# Designing a minibinder for a Vibrio response regulator

The target is a response regulator from Vibrio.

Target sequence: NKRTIMVVDDNESLRKFTAMLLEKQGFEVIQTEDGQQAISALDTNDIDLILMDIEMPVMDGVETSRRIRVSNKPYASVPIIAHTGDSSPVTLDKIGSSGMSDFIVKPADKNRLFDKIANWI

Starting binder: EEEEEEEEAEEELRELVERFESVLEDFAEFLRELAEEGPPEDLEEIVPDIAPAIASMAEQFVREIRAILQ

The two are predicted to dock like this:
């Protein structure tokens, strides 16, 4: 059965390229542009893992992860991998405290991306 | 102490270069497959995104180099 990964990123070009890499690996991909869209998609889809950009307008990845984790929804424990261009100690601390499962620093080649995903699904 | 810090920076640069090379190879592989199998069904939607995706990757690479060398 194909696994479904949600890619949450406001950068349309990078989001589409990332989705394409994942689809070629055999995943089904749901693309969303911000945290609110991500939560709406979780409510209506079975999603096995979230690749979550941190810096997004409307609702950023840290707040999104927090809301997912405190929900009483079946998806509250879904693996969330932060997809961040900022590896500063402050950002890494926010990633950890928001309940994200792991992180990967942008840009990431497909093998590193697939290895991270494999650790969680 | 200074030698230790230099070795750490050299390791970081080596890892960053390897990562960037791998990202470029992903893109090159995509382009080779496109040339061999023909364009994806919605080529006009995909082609305009290619250059900005490369540019975004290159900009991030430059930022990381600057952070290491600061």
């Amino acid at each position: 059965n194909k696994r479904t990964i949600m890619v949450v990123d406001d950068n349309e070009s990078l989001r589409k390229f990332t989705a394409m890499l994942l689809e070629k690996q055999g995943f089904e991909v749901i693309q969303t542009e911000d945290g609110q869209q991500a939560i709406s998609a979780l409510d209506t889809n079975d999603i096995d893992l979230i690749l979550m950009d941190i810096e997004m307008p409307v609702m950023d990845g840290v707040e999104t992860s927090r809301r997912i984790r405190v929900s009483n929804k079946p998806y509250a424990s879904v693996p969330i991998i932060a997809h961040t261009g900022d590896s500063s100690p402050v950002t890494l601390d926010k990633i950890g405290s928001s309940g994200m499962s792991d992180f990967i620093v942008k840009p990431a080649d497909k093998n590193r991306l697939f290895d991270k995903i494999a650790n969680w699904i | 102490e200074e030698e230790e810090e230099e070795e750490e920076a050299e390791e970081e640069l080596r890892e960053l270069v390897e990562r960037f090379e791998s990202v470029l190879e992903d893109f090159a592989e995509f382009l080779r497959e496109l040339a061999e199998e023909g364009p994806p069904e919605d080529l006009e939607e995909i082609v305009p995104d290619i250059a900005p995706a490369i540019a975004s990757m290159a900009e991030q690479f430059v930022r990381e180099i600057r952070a290491i060398l600061q």

All structures and mutation effects here are inferred from computational prediction, not measured.

## Contacts along both binder helices

In the model, does mutating the binder's Val23 to Leu, Asp49 to Gln, Pro52 to Leu and Phe61 to Tyr tighten or loosen the complex?

Result: It loosens the modelled complex, and the starting design remains the incumbent. Val23 sits against target Pro107, Ala108 and Asp109, while Asp49 forms a salt bridge with target Lys16. Leucine may crowd the first site, and glutamine lacks the charge for the second. The variant has no reliable placement, so these are only inferences.

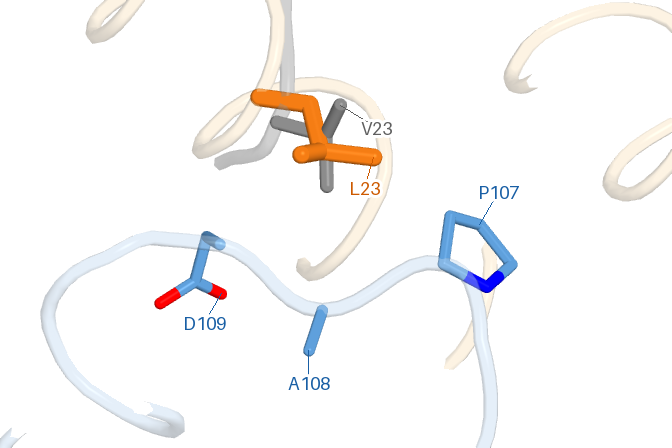
Val23 to Leu beside target Pro107, Ala108 and Asp109, with the old side chain gray, the new one orange and target residues blue. Only one of the repeated predictions is pictured each time, with dashes for its possible hydrogen bonds; the text goes by what most predictions agree on, which may be fewer bonds.

Does a variant with Arg19 to Met, Asp26 to Asn, Phe27 to Tyr and Glu33 to Ile outperform the incumbent?

Result: No, it is predicted to underperform. In the incumbent these helix 1 positions meet target Arg112, Lys110, Phe17 and Lys24, respectively. Removing acids from beside two target lysines plausibly costs attraction, but the new pose is too uncertain to show it.

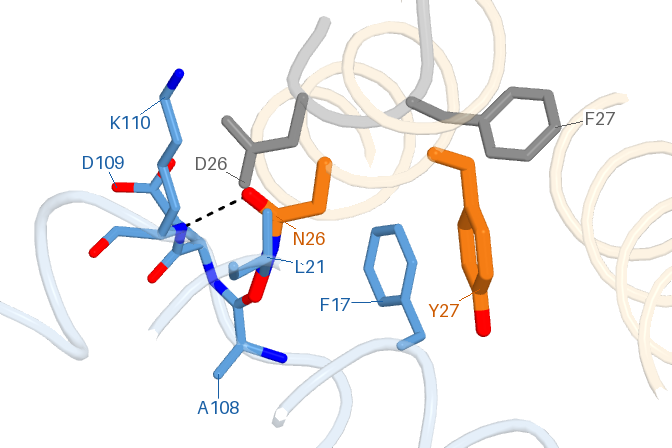
Asp26 to Asn and Phe27 to Tyr, with target Phe17, Asp109 and Lys110.

## Around the target's Lys106 loop

Suppose we introduce Pro52 to Ala and Glu64 to Gln. What happens to binding?

Result: It is predicted to improve greatly, and this variant becomes the incumbent. Both helix 2 positions previously only grazed the target. Now the backbone of Ala52 hydrogen-bonds to target Ser13, and Gln64 to the backbone of target Lys106. Alanine restores the backbone NH that proline lacks, and glutamine can donate a hydrogen bond where charged glutamate cannot. Either could account for the gain. Binder Arg19 also moves from target Arg112 onto Pro107.

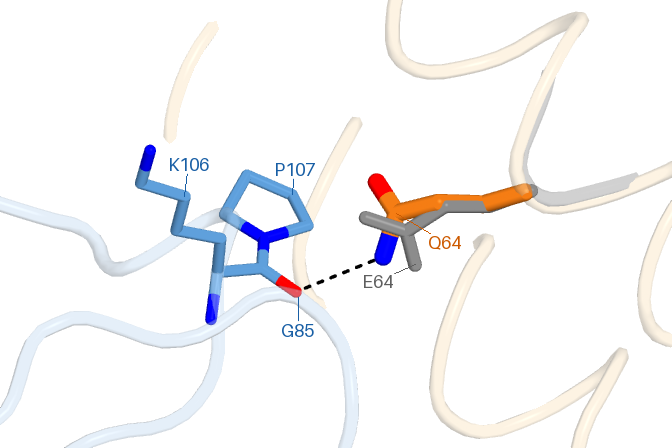
Glu64 to Gln near target Gly85, Lys106 and Pro107, with the old binder laid onto the new pose.

Rank a variant carrying Phe20 to Thr and Phe30 to Tyr against the incumbent: which binds more strongly?

Result: The incumbent, by a wide predicted margin. Thr20 loses a faint contact with target Pro107, and Tyr30 keeps target Phe17 and Met20 but leaves Lys24. The binder shifts, breaking Arg19's hydrogen bonds to the backbone of target Lys106 and Pro107 and bringing its Asp49 near target Glu12, a like charge. That rearrangement may matter more than either side chain.

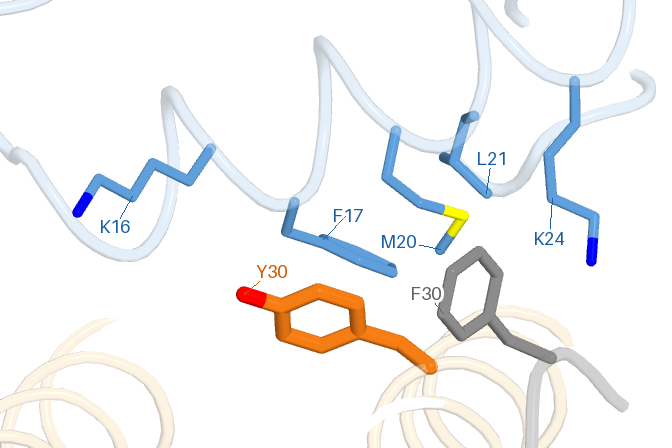
Phe30 to Tyr among target Phe17, Met20, Leu21 and Lys24.

Would you expect Arg19 to Tyr with Gln64 to Val to loosen the binder's hold?

Result: Yes, the modelled hold loosens sharply. Tyr19 still hydrogen-bonds to the backbone of target Pro107, but not Lys106. Val64 has no polar side chain and merely brushes target Val105. The pose shifts, and binder Glu29 loses its salt bridge to target Lys110. The exposed backbone of target Lys106 seems to need hydrogen-bond donors.

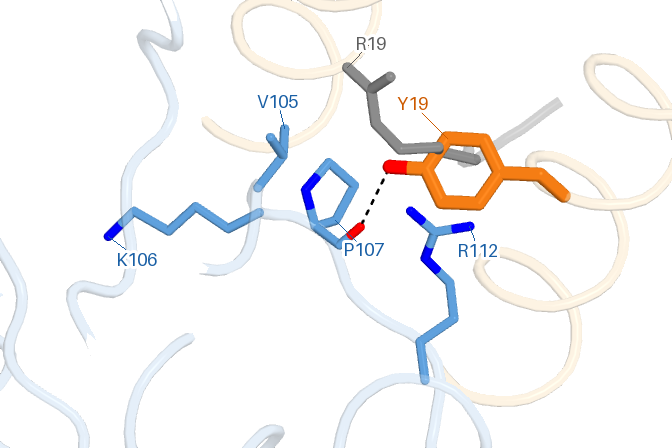
Arg19 to Tyr beside target Val105, Lys106, Pro107 and Arg112.

## The hydrophobic patch and its neighbors

Do Leu16 to Ile, Phe27 to Glu, Ile50 to Val and Ala52 to His together tighten or loosen the complex?

Result: They loosen the predicted complex considerably. Glu27 puts a charge against target Phe17, where an aromatic ring had been, and the shorter Val50 no longer reaches that residue. His52 loses the hydrogen bond to target Ser13, and Ile16 a marginal contact with target Pro107. Poorer nonpolar cover for target Phe17 is a likely contributor.

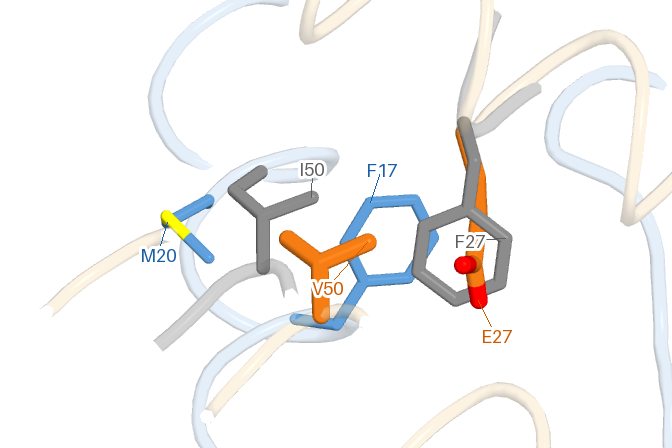
Phe27 to Glu and Ile50 to Val, with target Phe17 and Met20.

Is it fair to say that Phe27 to Met, Phe30 to Tyr, Glu33 to Asp and Ala55 to Val together beat the incumbent?

Result: Yes, the variant is predicted to bind better and becomes the incumbent. Flexible, nonpolar Met27 still covers target Phe17, Asp33 preserves the salt bridge to target Lys24, and Val55 makes no lasting contact. Tyr30 this time holds target Phe17, Met20 and Lys24, so its effect apparently depends on its company. Binder Ile46 gains target Met20 and Arg19 gains target Val105, though no single mutation can claim the credit.

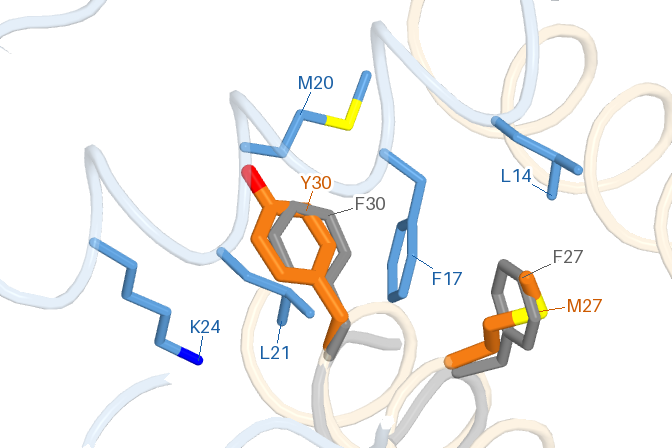
Phe30 to Tyr and Phe27 to Met against target Phe17, Met20, Leu21 and Lys24.

What would Ser56 to Ala and Met57 to Leu do to binding?

Result: It would likely improve, according to the model, and both mutations are kept. Ala56 gives up serine's hydrogen bonds to target Asn11 and Ser13 but stays against target Leu14. Leu57 rests on target Pro107, which Met57 had come to touch only lightly. Binder Ala52 also loses its bond to target Ser13. Nonpolar fit may be worth more here than polar bonds that compete with water.

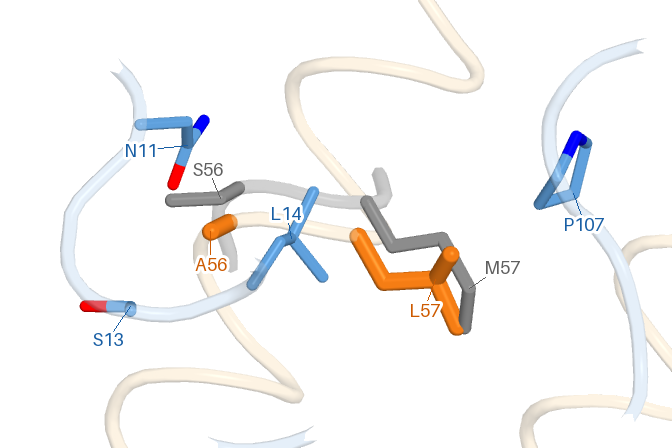
Ser56 to Ala and Met57 to Leu, with target Asn11, Ser13, Leu14 and Pro107.

Which binds more strongly, the incumbent or a variant with Val23 to Ala, Met27 to Leu, Glu29 to Leu and Leu57 to Arg?

Result: The incumbent is predicted to be far stronger, and the variant finds no dependable pose. Ala23 offers less surface to target Pro107, Arg57 brings a charge to that same nonpolar ring, and Leu29 cannot form a salt bridge with target Lys110. Any of these could hurt, as could a changed fit of Leu27 on target Phe17.

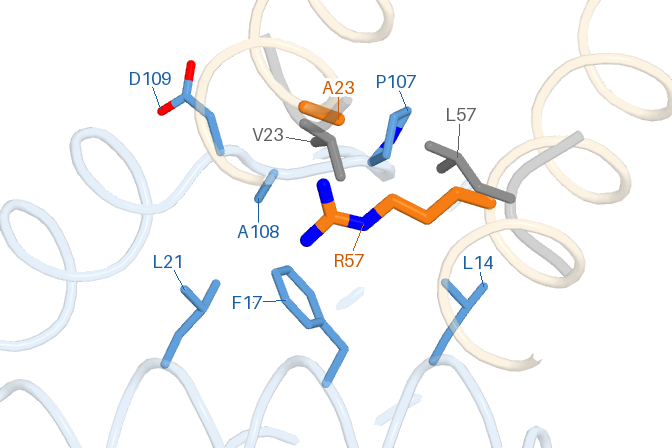
Val23 to Ala and Leu57 to Arg near target Leu14, Pro107 and Asp109, with the variant laid onto the earlier pose.

## The binder's approach to target Pro107

Should Phe20 to Ile with Gln60 to Met loosen the binder's grip?

Result: Yes, the predicted grip loosens. Yet Ile20 settles on target Pro107, which Phe20 only skimmed, and Met60 adds that proline to Gln60's contact with target Lys106. The contacts do not explain the loss.

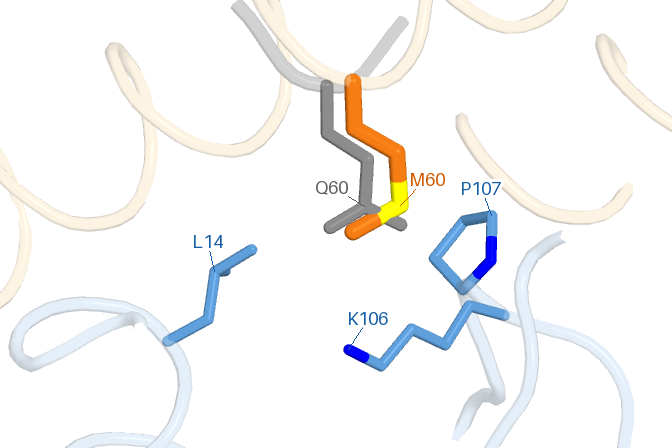
Gln60 to Met beside target Leu14, Lys106 and Pro107.

Does Arg19 to Trp with Phe20 to Met tighten or loosen the modelled complex?

Result: It loosens it markedly. Trp19 spreads over target Val105, Lys106, Pro107 and Arg112, but its backbone hydrogen bond goes to Pro107, where arginine's went to Lys106. Met20 makes no steady contact. Farther along helix 1, Val23 leaves target Ala108, and Tyr30 and Asp33 stop packing against target Lys24. The bulky ring may gain local contact at the expense of the whole helix's fit.

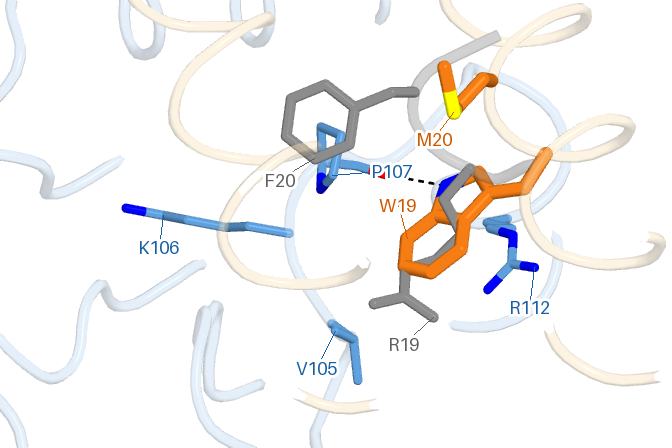
Arg19 to Trp and Phe20 to Met, with target Val105, Lys106, Pro107 and Arg112.

Can Arg19 to Tyr combined with Tyr30 to Ser outperform the incumbent?

Result: No, it falls far short in the prediction and cannot be placed with confidence. Serine is probably too small to replace a ring spanning target Phe17, Met20 and Lys24, and the arginine that bonds to target Lys106 is gone too. Every replacement of Arg19 has come in a losing variant, although never on its own.

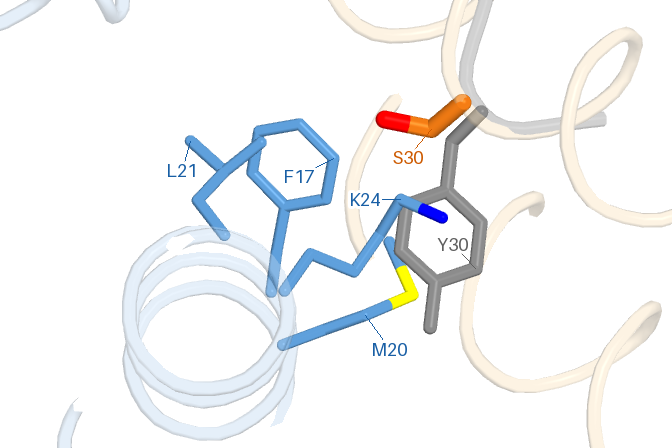
Tyr30 to Ser facing target Phe17, Met20, Leu21 and Lys24.

## The rim of the interface and beyond

Suppose the binder takes Glu11 to Arg, Val17 to Arg and Glu18 to Gly. How does binding respond?

Result: Probably very little, the model suggests, so the incumbent stays. None of these helix 1 positions holds a contact with the target before or after, which may be why even a charge reversal is tolerated.

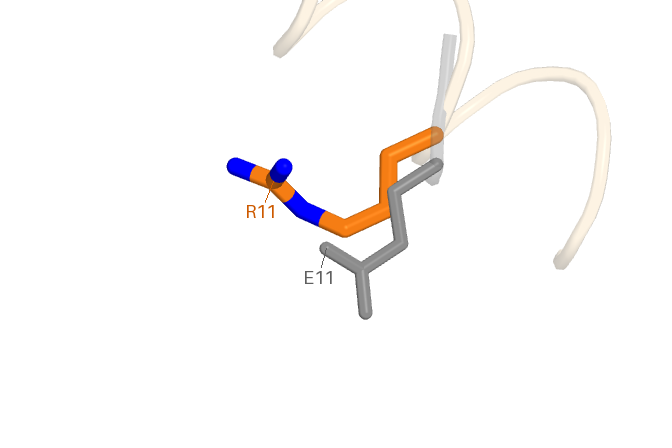
Glu11 to Arg, with no target residue close enough to be drawn.

How does a variant with Val17 to Arg, Phe20 to Thr and Phe61 to Glu rank against the incumbent?

Result: The variant is predicted to be stronger and takes over as incumbent. Binder positions 17 and 61 stay clear of the target, and Thr20 grazes target Pro107 as Phe20 did. Binder Ile50 regains a contact with target Phe17, but the mutated residues' own contacts do not explain the gain. Thr20 also appeared in a much poorer variant, so context again seems to matter.

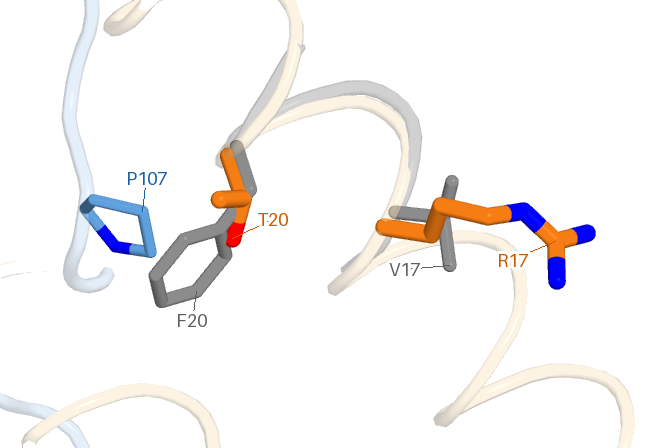
Phe20 to Thr and Val17 to Arg, with target Pro107.

Would you expect Glu8 to Arg and Glu36 to Arg to loosen the hold?

Result: No, the computed hold is about the same, and neither mutation is kept. Both helix 1 positions lack a steady target partner with either charge.

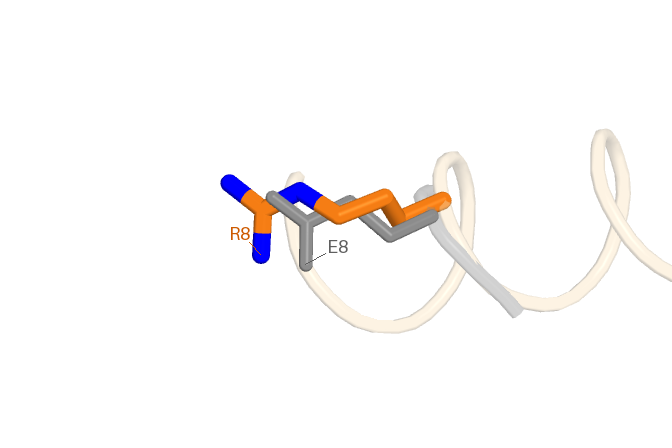
Glu8 to Arg, with no target residue near enough to show.

Do Ser22 to Ala, Asp42 to Asn and Leu43 to Ala tighten or loosen the complex?

Result: Neither; the predicted strength hardly changes, and the incumbent stands. Ala22 lies against target Asp109 just as serine did, suggesting that the hydroxyl is dispensable. Binder positions 42 and 43, in helix 2, keep no contact with the target either way.

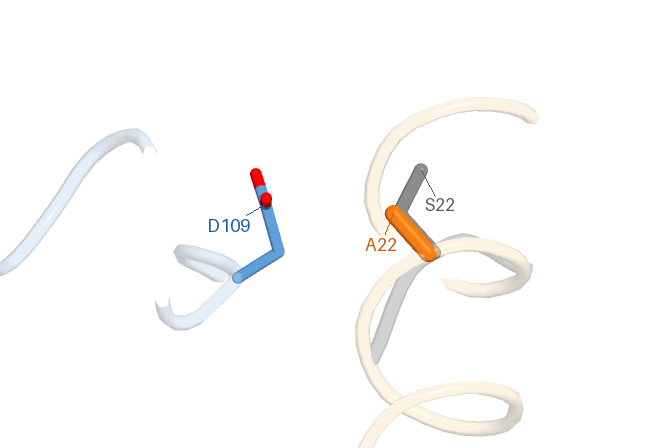
Ser22 to Ala beside target Asp109.

## The interface as a whole

The best design is the variant that added Val17 to Arg, Phe20 to Thr and Phe61 to Glu. It also carries Met27, Tyr30, Asp33, Ala52, Val55, Ala56, Leu57 and Gln64 from earlier incumbents. Its interface is modelled with confidence, and it is predicted to bind far better than the start.

Final binder: EEEEEEEEAEEELRELRERTESVLEDMAEYLRDLAEEGPPEDLEEIVPDIAAAIVALAEQEVRQIRAILQ

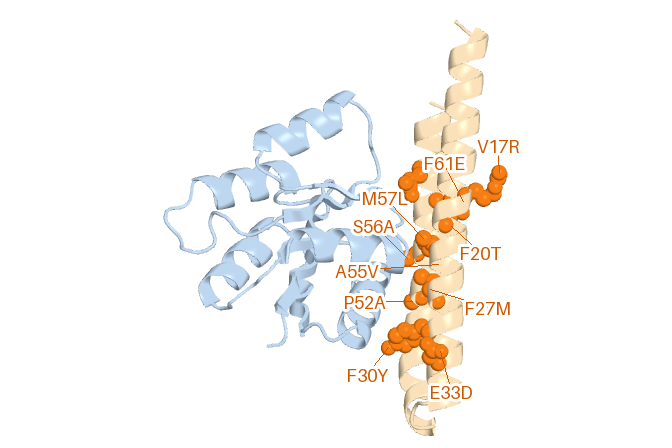
The whole final complex, with the target pale blue, the binder pale orange and side chains that differ from the start as orange spheres.

What does this target want? Mutations always came in groups, so each preference is an inference. The predictions favor nonpolar cover for target Phe17 and Met20, supplied by binder Met27, Ile50 and an aromatic ring at position 30. They favor compact nonpolar side chains nearby, with binder Val23 and Leu57 on target Pro107 and Ala56 on target Leu14.

At the backbone of target Lys106, they favor hydrogen-bond donors, namely binder Arg19 and Gln64, with Gln60 retained close by. Around the rim they favor acids facing the target's lysines: binder Asp26 and Glu29 at Lys110, Asp33 at Lys24, and Asp49 at Lys16. Small residues suffice at binder positions 22 and 52.

The predictions argue against charges on the nonpolar patches, shrinking binder positions 23, 30 or 50, aromatic replacements for Arg19, and removing the acids that pair with the target's lysines.